Biochemist: A tryptophan sits in a loop between the helices of our target, a bacterial WXG100 family type VII secretion protein, and gives the family its W.

The target sequence is MATRVERGGIEECVKKINSAIEQLTSAATEINSSMDELPNYWEGAAYDNARSTYEEEYQTLLTTTVPEAVGNFRDYINQCMEKIIEIDEQLAGN

Our two-helix minibinder starts as MDREALARFRRRVARRLSRFVSTLRRFARSFASSSSDGGAFAVASFVSRASSLIFRFIRRLRKA

The two are predicted to dock like this:
């Protein structure tokens, strides 16, 4: 059952999620750097529109909102694991 | 204005945005393997919404 993952399996999942956070952060940095280059290729209204859209709608999403949300979901898994371990210990060790 | 340089820039940004979405989707799969409750549904909903917004930006870049 998906909800009954062994401790080692949960720890491996958390490691994969932490790796995903690093990859998301690195990708966001690369995208930011690309958008900073935009003035070198565009001038006028098209540049202002694309840059403004990125800054207003996407920059925070990519650099902050998504990585933080993924981290919060990871923390939720860890909290669930800690509760399961406590219950298992109570049942086993009485 | 160098149209070729602009096209290369648009493709580069689009590729990087697509990789971001792919990473999100891998996260959702990893999370689902560890949870089958409302948390897995919340993650799937979040990833779907974020992906949709990001693909909309990719489409804007390709049309500009």
């Amino acid at each position: 059952m998906a909800t009954r993952v062994e401790r080692g399996g949960i720890e491996e999942c958390v490691k994969k999620i932490n790796s995903a956070i690093e990859q998301l952060t690195s990708a966001a940095t690369e995208i930011n750097s690309s958008m900073d280059e935009l003035p070198n290729y565009w001038e006028g209204a098209a540049y202002d529109n694309a840059r403004s859209t990125y800054e207003e709608e996407y920059q925070t999403l990519l650099t902050t909102t998504v990585p933080e949300a993924v981290g919060n979901f990871r923390d939720y898994i860890n909290q669930c694991m800690e509760k399961i371990i406590e219950i298992d210990e109570q049942l086993a060790g009485n | 204005m160098d149209r070729e340089a602009l096209a290369r820039f648009r493709r580069r940004v689009a590729r990087r945005l697509s990789r971001f979405v792919s990473t999100l989707r891998r996260f959702a799969r990893s999370f689902a393997s560890s949870s089958s409750d409302g948390g897995a549904f919340a993650v799937a909903s979040f990833v779907s919404r974020a992906s949709s917004l990001i693909f909309r930006f990719i489409r804007r870049l390709r049309k500009a």

Structural biologist: That tryptophan is the target's W42. Every structure and binding outcome here is computed, not measured. Mutations are always in the binder, and the residues they contact belong to the target.

Biochemist: In the starting binder, L17 meets I31, F31 meets F73 and I77, S36 has no regular partner, and F57 lies against T53, Y54 and Y58. True or false: L17N+F31V+S36R+F57M would boost affinity.

Structural biologist: False; predicted affinity falls sharply, and no reliable complex emerges. Shrinking aromatics and making a leucine polar probably weakens hydrophobic packing, though no single mutation can be blamed.

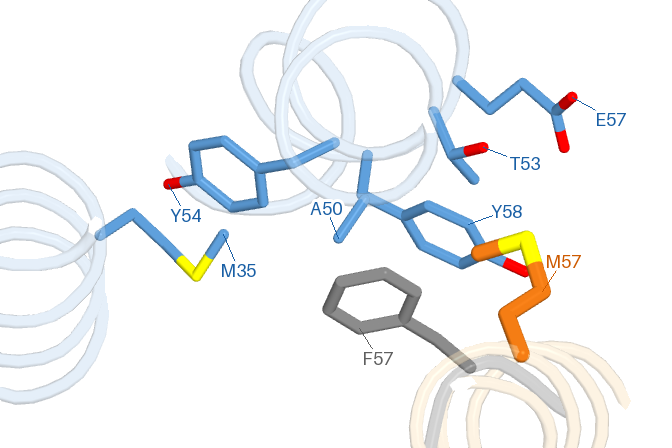
F57M overlaid on the earlier pose near target T53, Y54 and Y58, with the old side chain gray, the new one orange and target residues blue. Throughout, dashed lines are the polar contacts of just the one model drawn; the text goes by what most predictions agree on, which may be fewer bonds.

Biochemist: F9 covers S34, M35, L38 and Y41. R16 rests against I31, forms a salt bridge with E30, and hydrogen-bonds to the E30 backbone and S34. Evaluate the effect of F9H+R16F.

Structural biologist: Computed affinity decreases greatly, leaving the pose uncertain. Phenylalanine cannot make those polar bonds, and histidine brings polarity to a largely greasy patch; either could contribute.

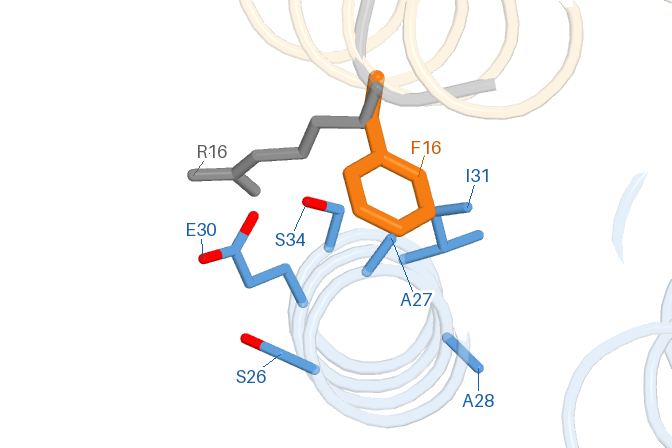
R16F overlaid on the earlier pose near target E30, I31 and S34.

Biochemist: R16 has that same network, while G39, in the second helix, has no lasting contact. Does R16H+G39A improve recognition?

Structural biologist: Yes, predicted recognition improves, and this becomes the current lead. H16 stays against E30 and I31 without the polar bonds, A39 reaches Y76, and the binder's R19 hydrogen-bonds to S26. Alanine's added packing and helix preference may outweigh the lost bonds.

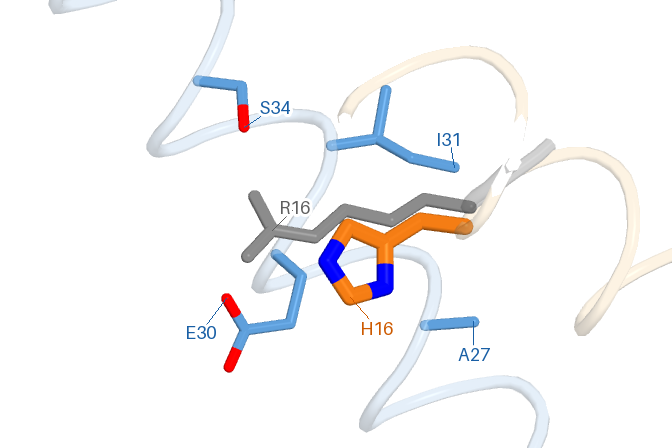
R16H beside target E30, I31 and S34.

Biochemist: R26 hydrogen-bonds to Q23, and F27 nestles among I17, V70 and F73. R26K+F27Y: keep or toss?

Structural biologist: Toss; modelled binding is much worse, with no dependable placement. Tyrosine's hydroxyl may suit that nonpolar pocket poorly, or the shorter lysine may miss Q23.

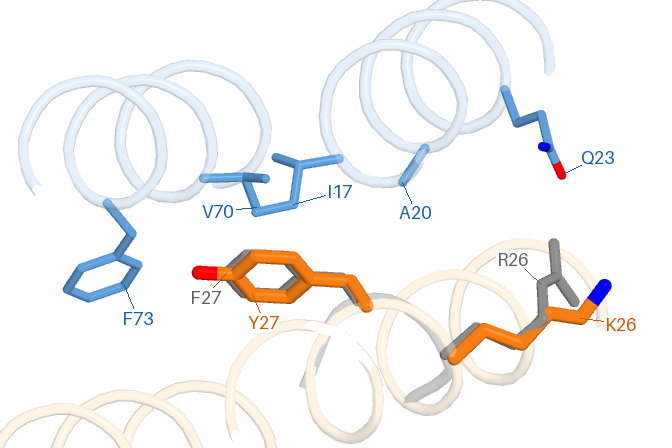
R26K+F27Y near target I17, Q23, V70 and F73.

Biochemist: F46 contacts V66, A69 and F73, while the binder's A50 grazes V66. Might F46Y+A50N make a weaker binder?

Structural biologist: Stronger, in fact, by prediction, so the current lead gains both. Y46 retains A69 and F73, and N50 skims L61 and V66. The binder's M1 picks up Y41, while R60 loses its salt bridge to E57. These shifts don't clearly explain the gain.

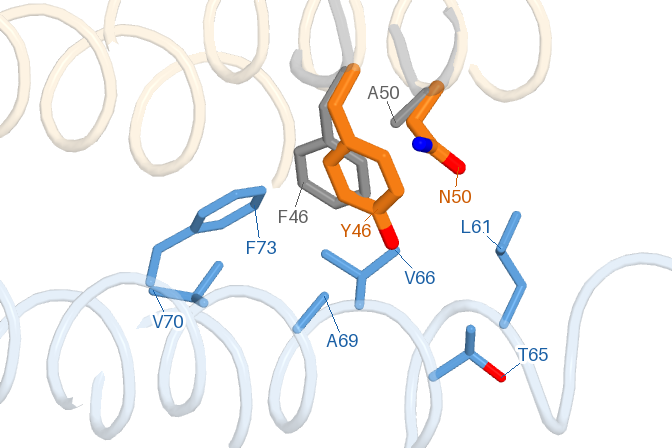
F46Y+A50N near target L61, V66, A69 and F73.

Biochemist: R12 now bonds to S34 and pairs with E37, and I54 leans on L62. Would R12K+I54H compromise the hold?

Structural biologist: Yes, severely, the prediction says, and it offers no trustworthy pose. Lysine preserves the charge, so I suspect polar histidine against L62, without being able to separate them.

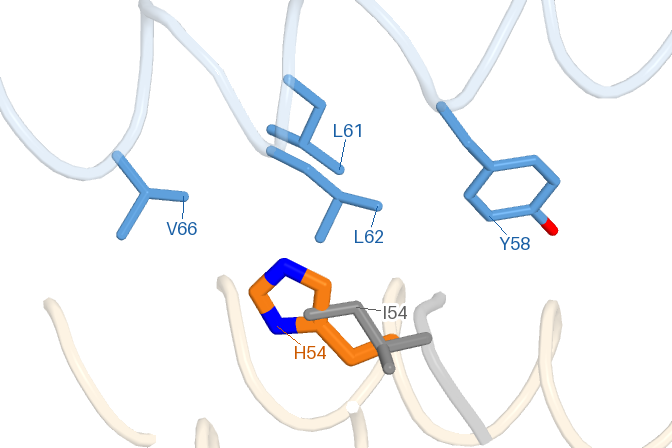
I54H near target Y58, L61, L62 and V66.

Biochemist: F9 currently touches S34, M35, L38 and W42; F20 sits among the target's L24, A27, L62 and V66. True or false: F9G+F20P would raise affinity.

Structural biologist: False; expected affinity plunges, and the binder finds no definite position. Both rings disappear, but proline is the likelier problem because it also disrupts backbone hydrogen bonding mid-helix.

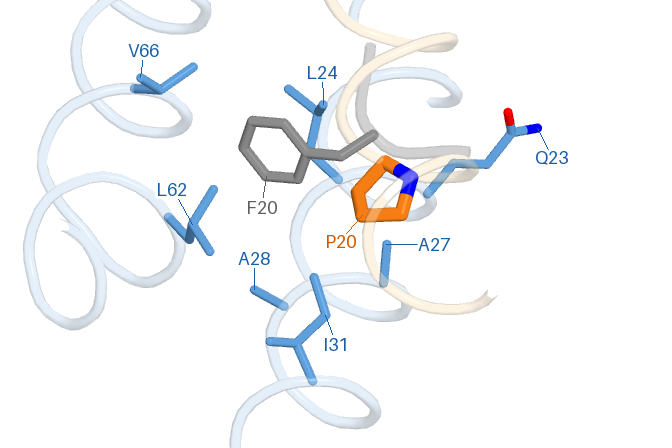
F20P overlaid on the earlier pose near target L24, A27, L62 and V66.

Biochemist: S30 only brushes C13, K16 and I17, and L53 makes a backbone hydrogen bond with Y58. Evaluate S30L+L53I.

Structural biologist: Predicted affinity decreases steeply, without a credible complex. Leucine could crowd the serine's space, and isoleucine, branched close to the backbone, could fit the helix less well.

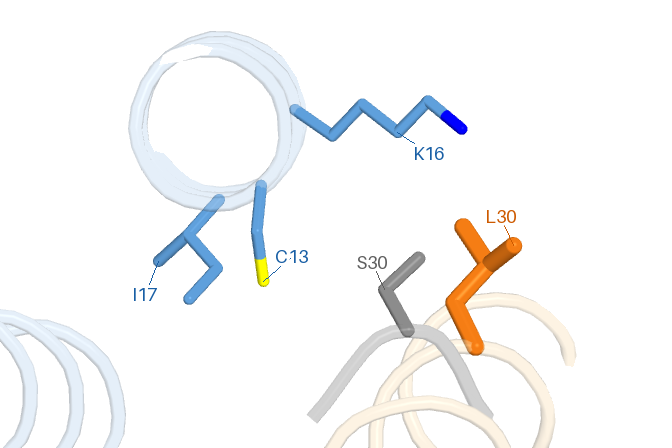
S30L near target C13, K16 and I17.

Biochemist: The binder's L24 meets the target's L24 and V66, and F57 meets T53, Y54 and Y58. Does L24F+F57W improve recognition?

Structural biologist: No, modelled recognition worsens greatly. F24 trades the target's L24 for V70, and W57 trades T53 for I31 and M35. The binder's M1 loses Y41 and F9 loses W42, suggesting that the extra bulk displaces the helices.

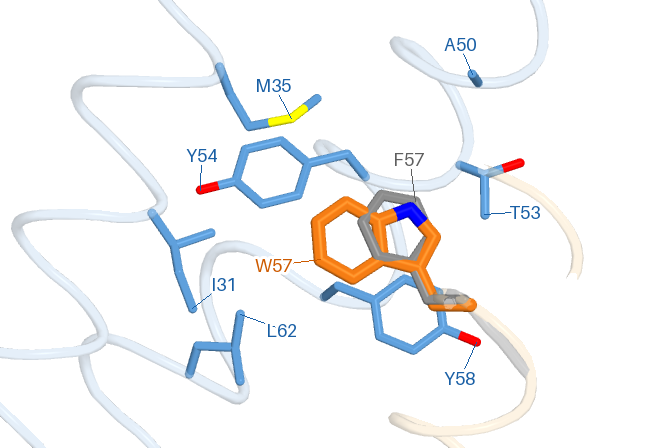
F57W among target I31, M35, Y54 and Y58.

Biochemist: R12 bonds to S34 and E37, F27 contacts I17, V70 and F73, S30 skirts C13, K16 and I17, and Y46 meets A69 and F73. R12T+F27L+S30M+Y46W: keep or toss?

Structural biologist: Toss; computed binding is far poorer. T12 just reaches S34, M30 meets K16, L27 touches I17, A20 and V70, and W46 touches V66 and A69. Both L27 and W46 miss F73, which may be costly, as may losing the E37 salt bridge.

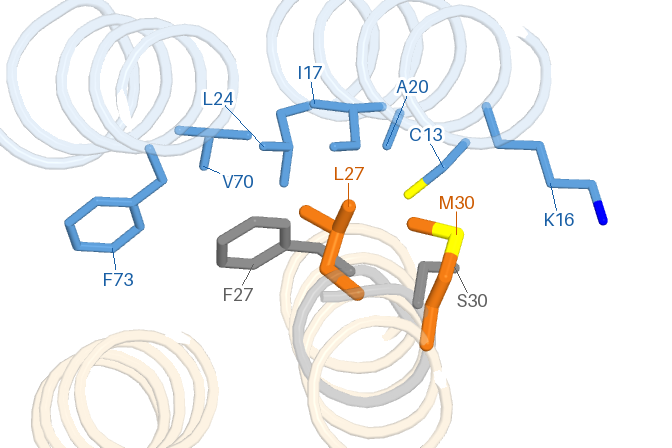
F27L+S30M near target K16, I17, A20, V70 and F73.

Biochemist: M1 lies over Y41, W42 and E43, and the binder's S34 touches C13. I wonder whether M1L+S34W weakens binding.

Structural biologist: Yes, it is predicted to be weaker. W34 adds I77 and C80, but L1 has no persistent partner, and the binder's F9 and A64 lose W42. Gains at one end apparently don't repay losses around the tryptophan loop.

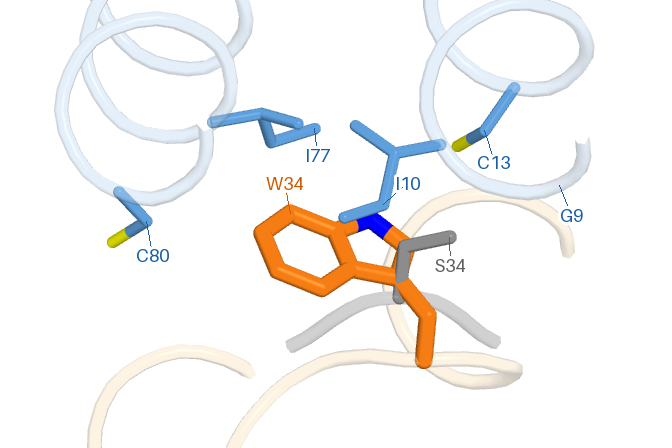
S34W near target C13, I77 and C80.

Biochemist: Besides M1 on Y41, W42 and E43, there is A5 against Y41. Would M1I+A5W compromise the hold?

Structural biologist: Yes, the expected hold is far weaker, and no convincing arrangement appears. Tryptophan may be too large beside Y41, or isoleucine may lack methionine's flexible reach.

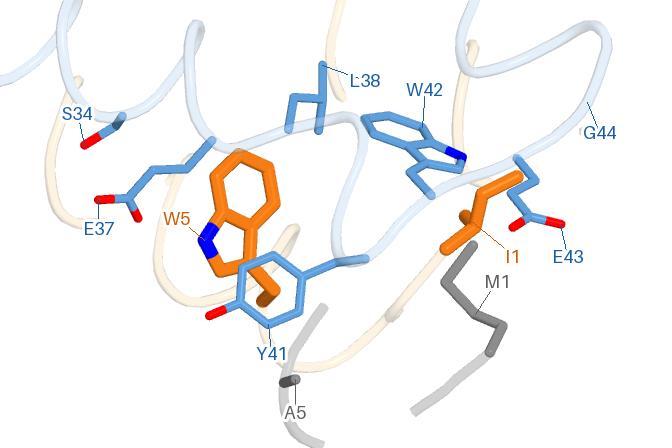
M1I+A5W overlaid on the earlier pose near target Y41, W42 and E43.

Biochemist: Back to R26, bonded to Q23, and F27, against I17, V70 and F73. True or false: R26N+F27L would boost affinity.

Structural biologist: False; predicted affinity drops a long way. N26 loses Q23, and L27 touches just I17 and A20. Leucine again misses F73, hinting that the pocket needs phenylalanine's ring, though the lost hydrogen bond may also matter.

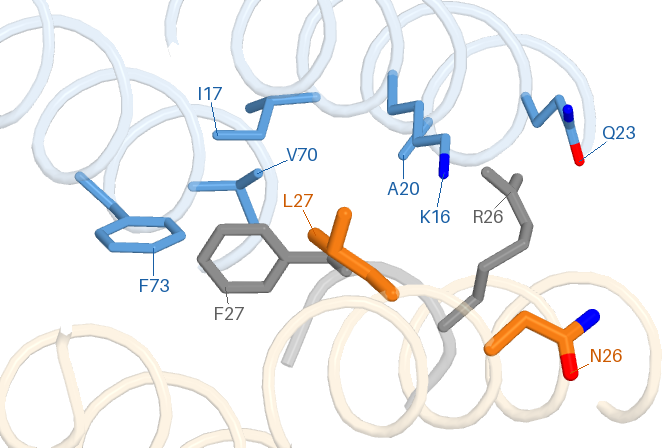
R26N+F27L near target I17, A20, Q23 and F73.

Biochemist: R12 bonds to S34 and E37, F27 occupies that same pocket, A39 touches Y76, and N50 grazes L61 and V66. Evaluate R12M+F27I+A39D+N50H.

Structural biologist: Computed affinity decreases drastically, and the pose is unresolved. Isoleucine may underfill the pocket, and aspartate puts charge against the Y76 ring, but the causes are entangled.

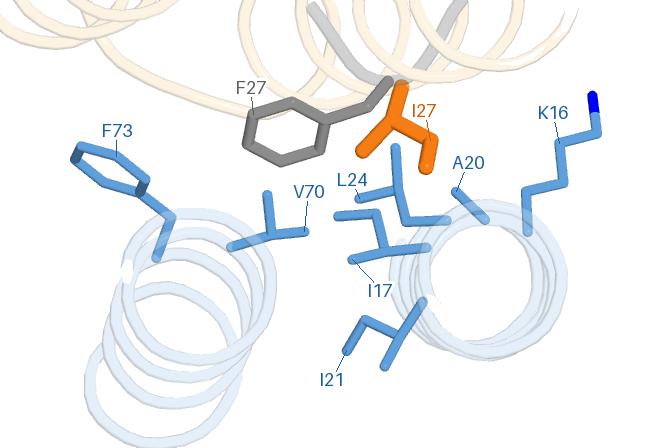
F27I overlaid on the earlier pose near target I17, V70 and F73.

Biochemist: E4 has no regular partner, L6 touches W42, F9 covers S34, M35, L38 and W42, and H16 meets E30 and I31. Does E4A+L6A+F9G+H16R improve recognition?

Structural biologist: Yes, predicted recognition improves, making this the current lead. A4 stays free, A6 touches Y41 and W42, and G9 merely grazes L38. R16 restores the bonds to E30 and S34, although R12 loses its own to S34 and E37. The binder's R10 reaches W42, and V13 meets S34 and M35. Smaller side chains may let the helix settle closer, but restored arginine could also explain the gain. Tolerating F9G here points to proline in the earlier F9G+F20P mutant.

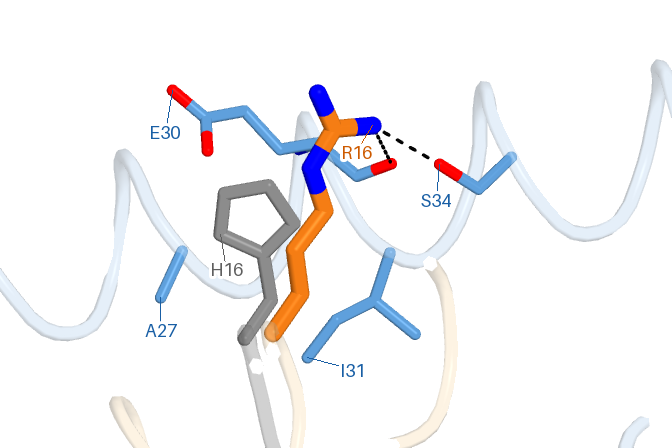
H16R beside target E30, I31 and S34.

Biochemist: M1 now touches W42 and E43, and F20 contacts the target's L24, A27, L62 and V66. M1F+F20Y: keep or toss?

Structural biologist: Either; modelled binding is about the same, so the current lead stands. F1 adds Y41. Y20 swaps A27 for I31 and hydrogen-bonds to the L62 backbone, while L17 loses L62. The gains and losses may cancel.

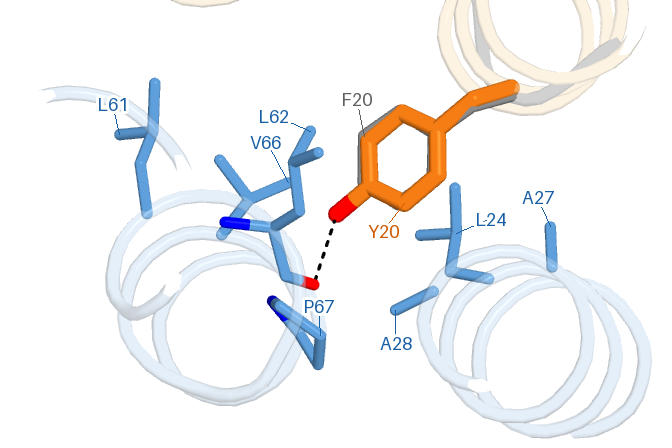
F20Y among target L24, A27, L62 and V66.

Biochemist: R10 lies against W42, R12 brushes S34 and E37, R16 engages E30, I31 and S34, and the binder's L24 meets the target's L24 and V66. Might R10E+R12Y+R16Q+L24Y make a weaker binder?

Structural biologist: Yes, far weaker in the prediction. E10 keeps W42 and Y12 hydrogen-bonds to E30, but Q16 retains only I31, and M1 leaves the loop. Y24 shifts to V66 and V70, as phenylalanine did. Crowding there and lost positive charge facing an acidic surface are both plausible causes.

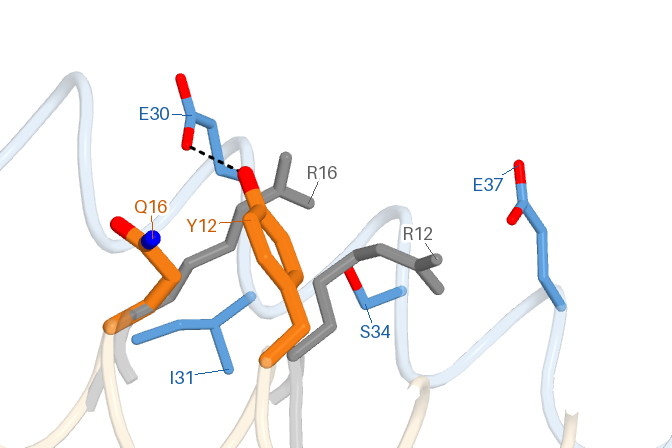
R12Y+R16Q near target E30, I31, S34 and E37.

Biochemist: A5 touches Y41, and F57 now contacts the target's M35, A50, T53, Y54 and Y58. Would A5V+F57Y compromise the hold?

Structural biologist: Unlikely; the predicted hold stays about level, and the current lead is unchanged. Both keep their partners, and Y57 adds a hydrogen bond to the target's A50 backbone, which perhaps only repays the hydroxyl's lost bonds to water.

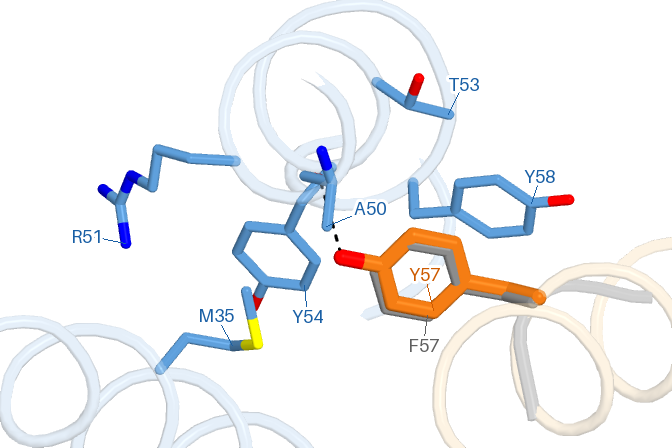
F57Y among target M35, A50, T53, Y54 and Y58.

Biochemist: Which design comes out best overall?

Structural biologist: The current lead, carrying E4A+L6A+F9G+G39A+F46Y+A50N, with R16 restored. Its interface is confidently modelled, and it is predicted to bind far better than the start.

Its sequence is MDRAAAARGRRRVARRLSRFVSTLRRFARSFASSSSDGAAFAVASYVSRNSSLIFRFIRRLRKA

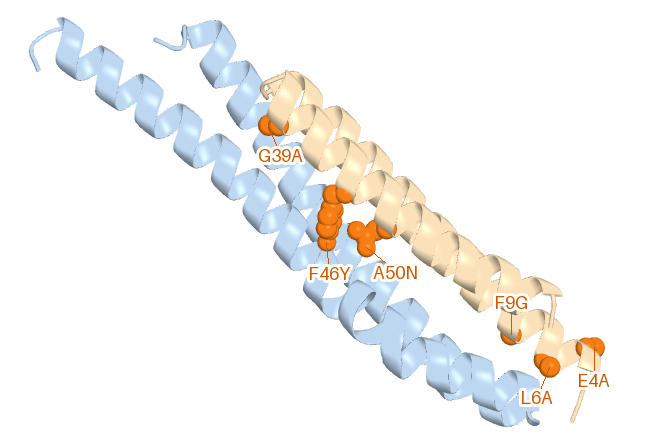
The final complex, with the target pale blue, the binder pale orange and side chains that differ from the start as orange spheres.

Biochemist: So what does this target want from a binder?

Structural biologist: Mutations always came in groups, so individual preferences are inferred. The predictions favor a hydrophobic stripe along the target's helices: binder F27 against I17, V70 and F73, F31 and Y46 also on F73, and L17, L24 and I54 against I31, V66 and L62, respectively. Binder positions 20 and 57 accept phenylalanine or tyrosine.

Along the edge, they favor R16 pairing with E30, though histidine is tolerated, and R26 bonding to Q23. Small residues suit binder positions 5, 6 and 9 near the tryptophan loop, with M1 and R10 against W42, and alanine suits position 39 beside Y76.

They argue against replacing F27, enlarging the binder's L24, tryptophan at 5 or 57, proline mid-helix, and polar side chains at 17 or 54. Extra contacts alone do not ensure better predicted binding.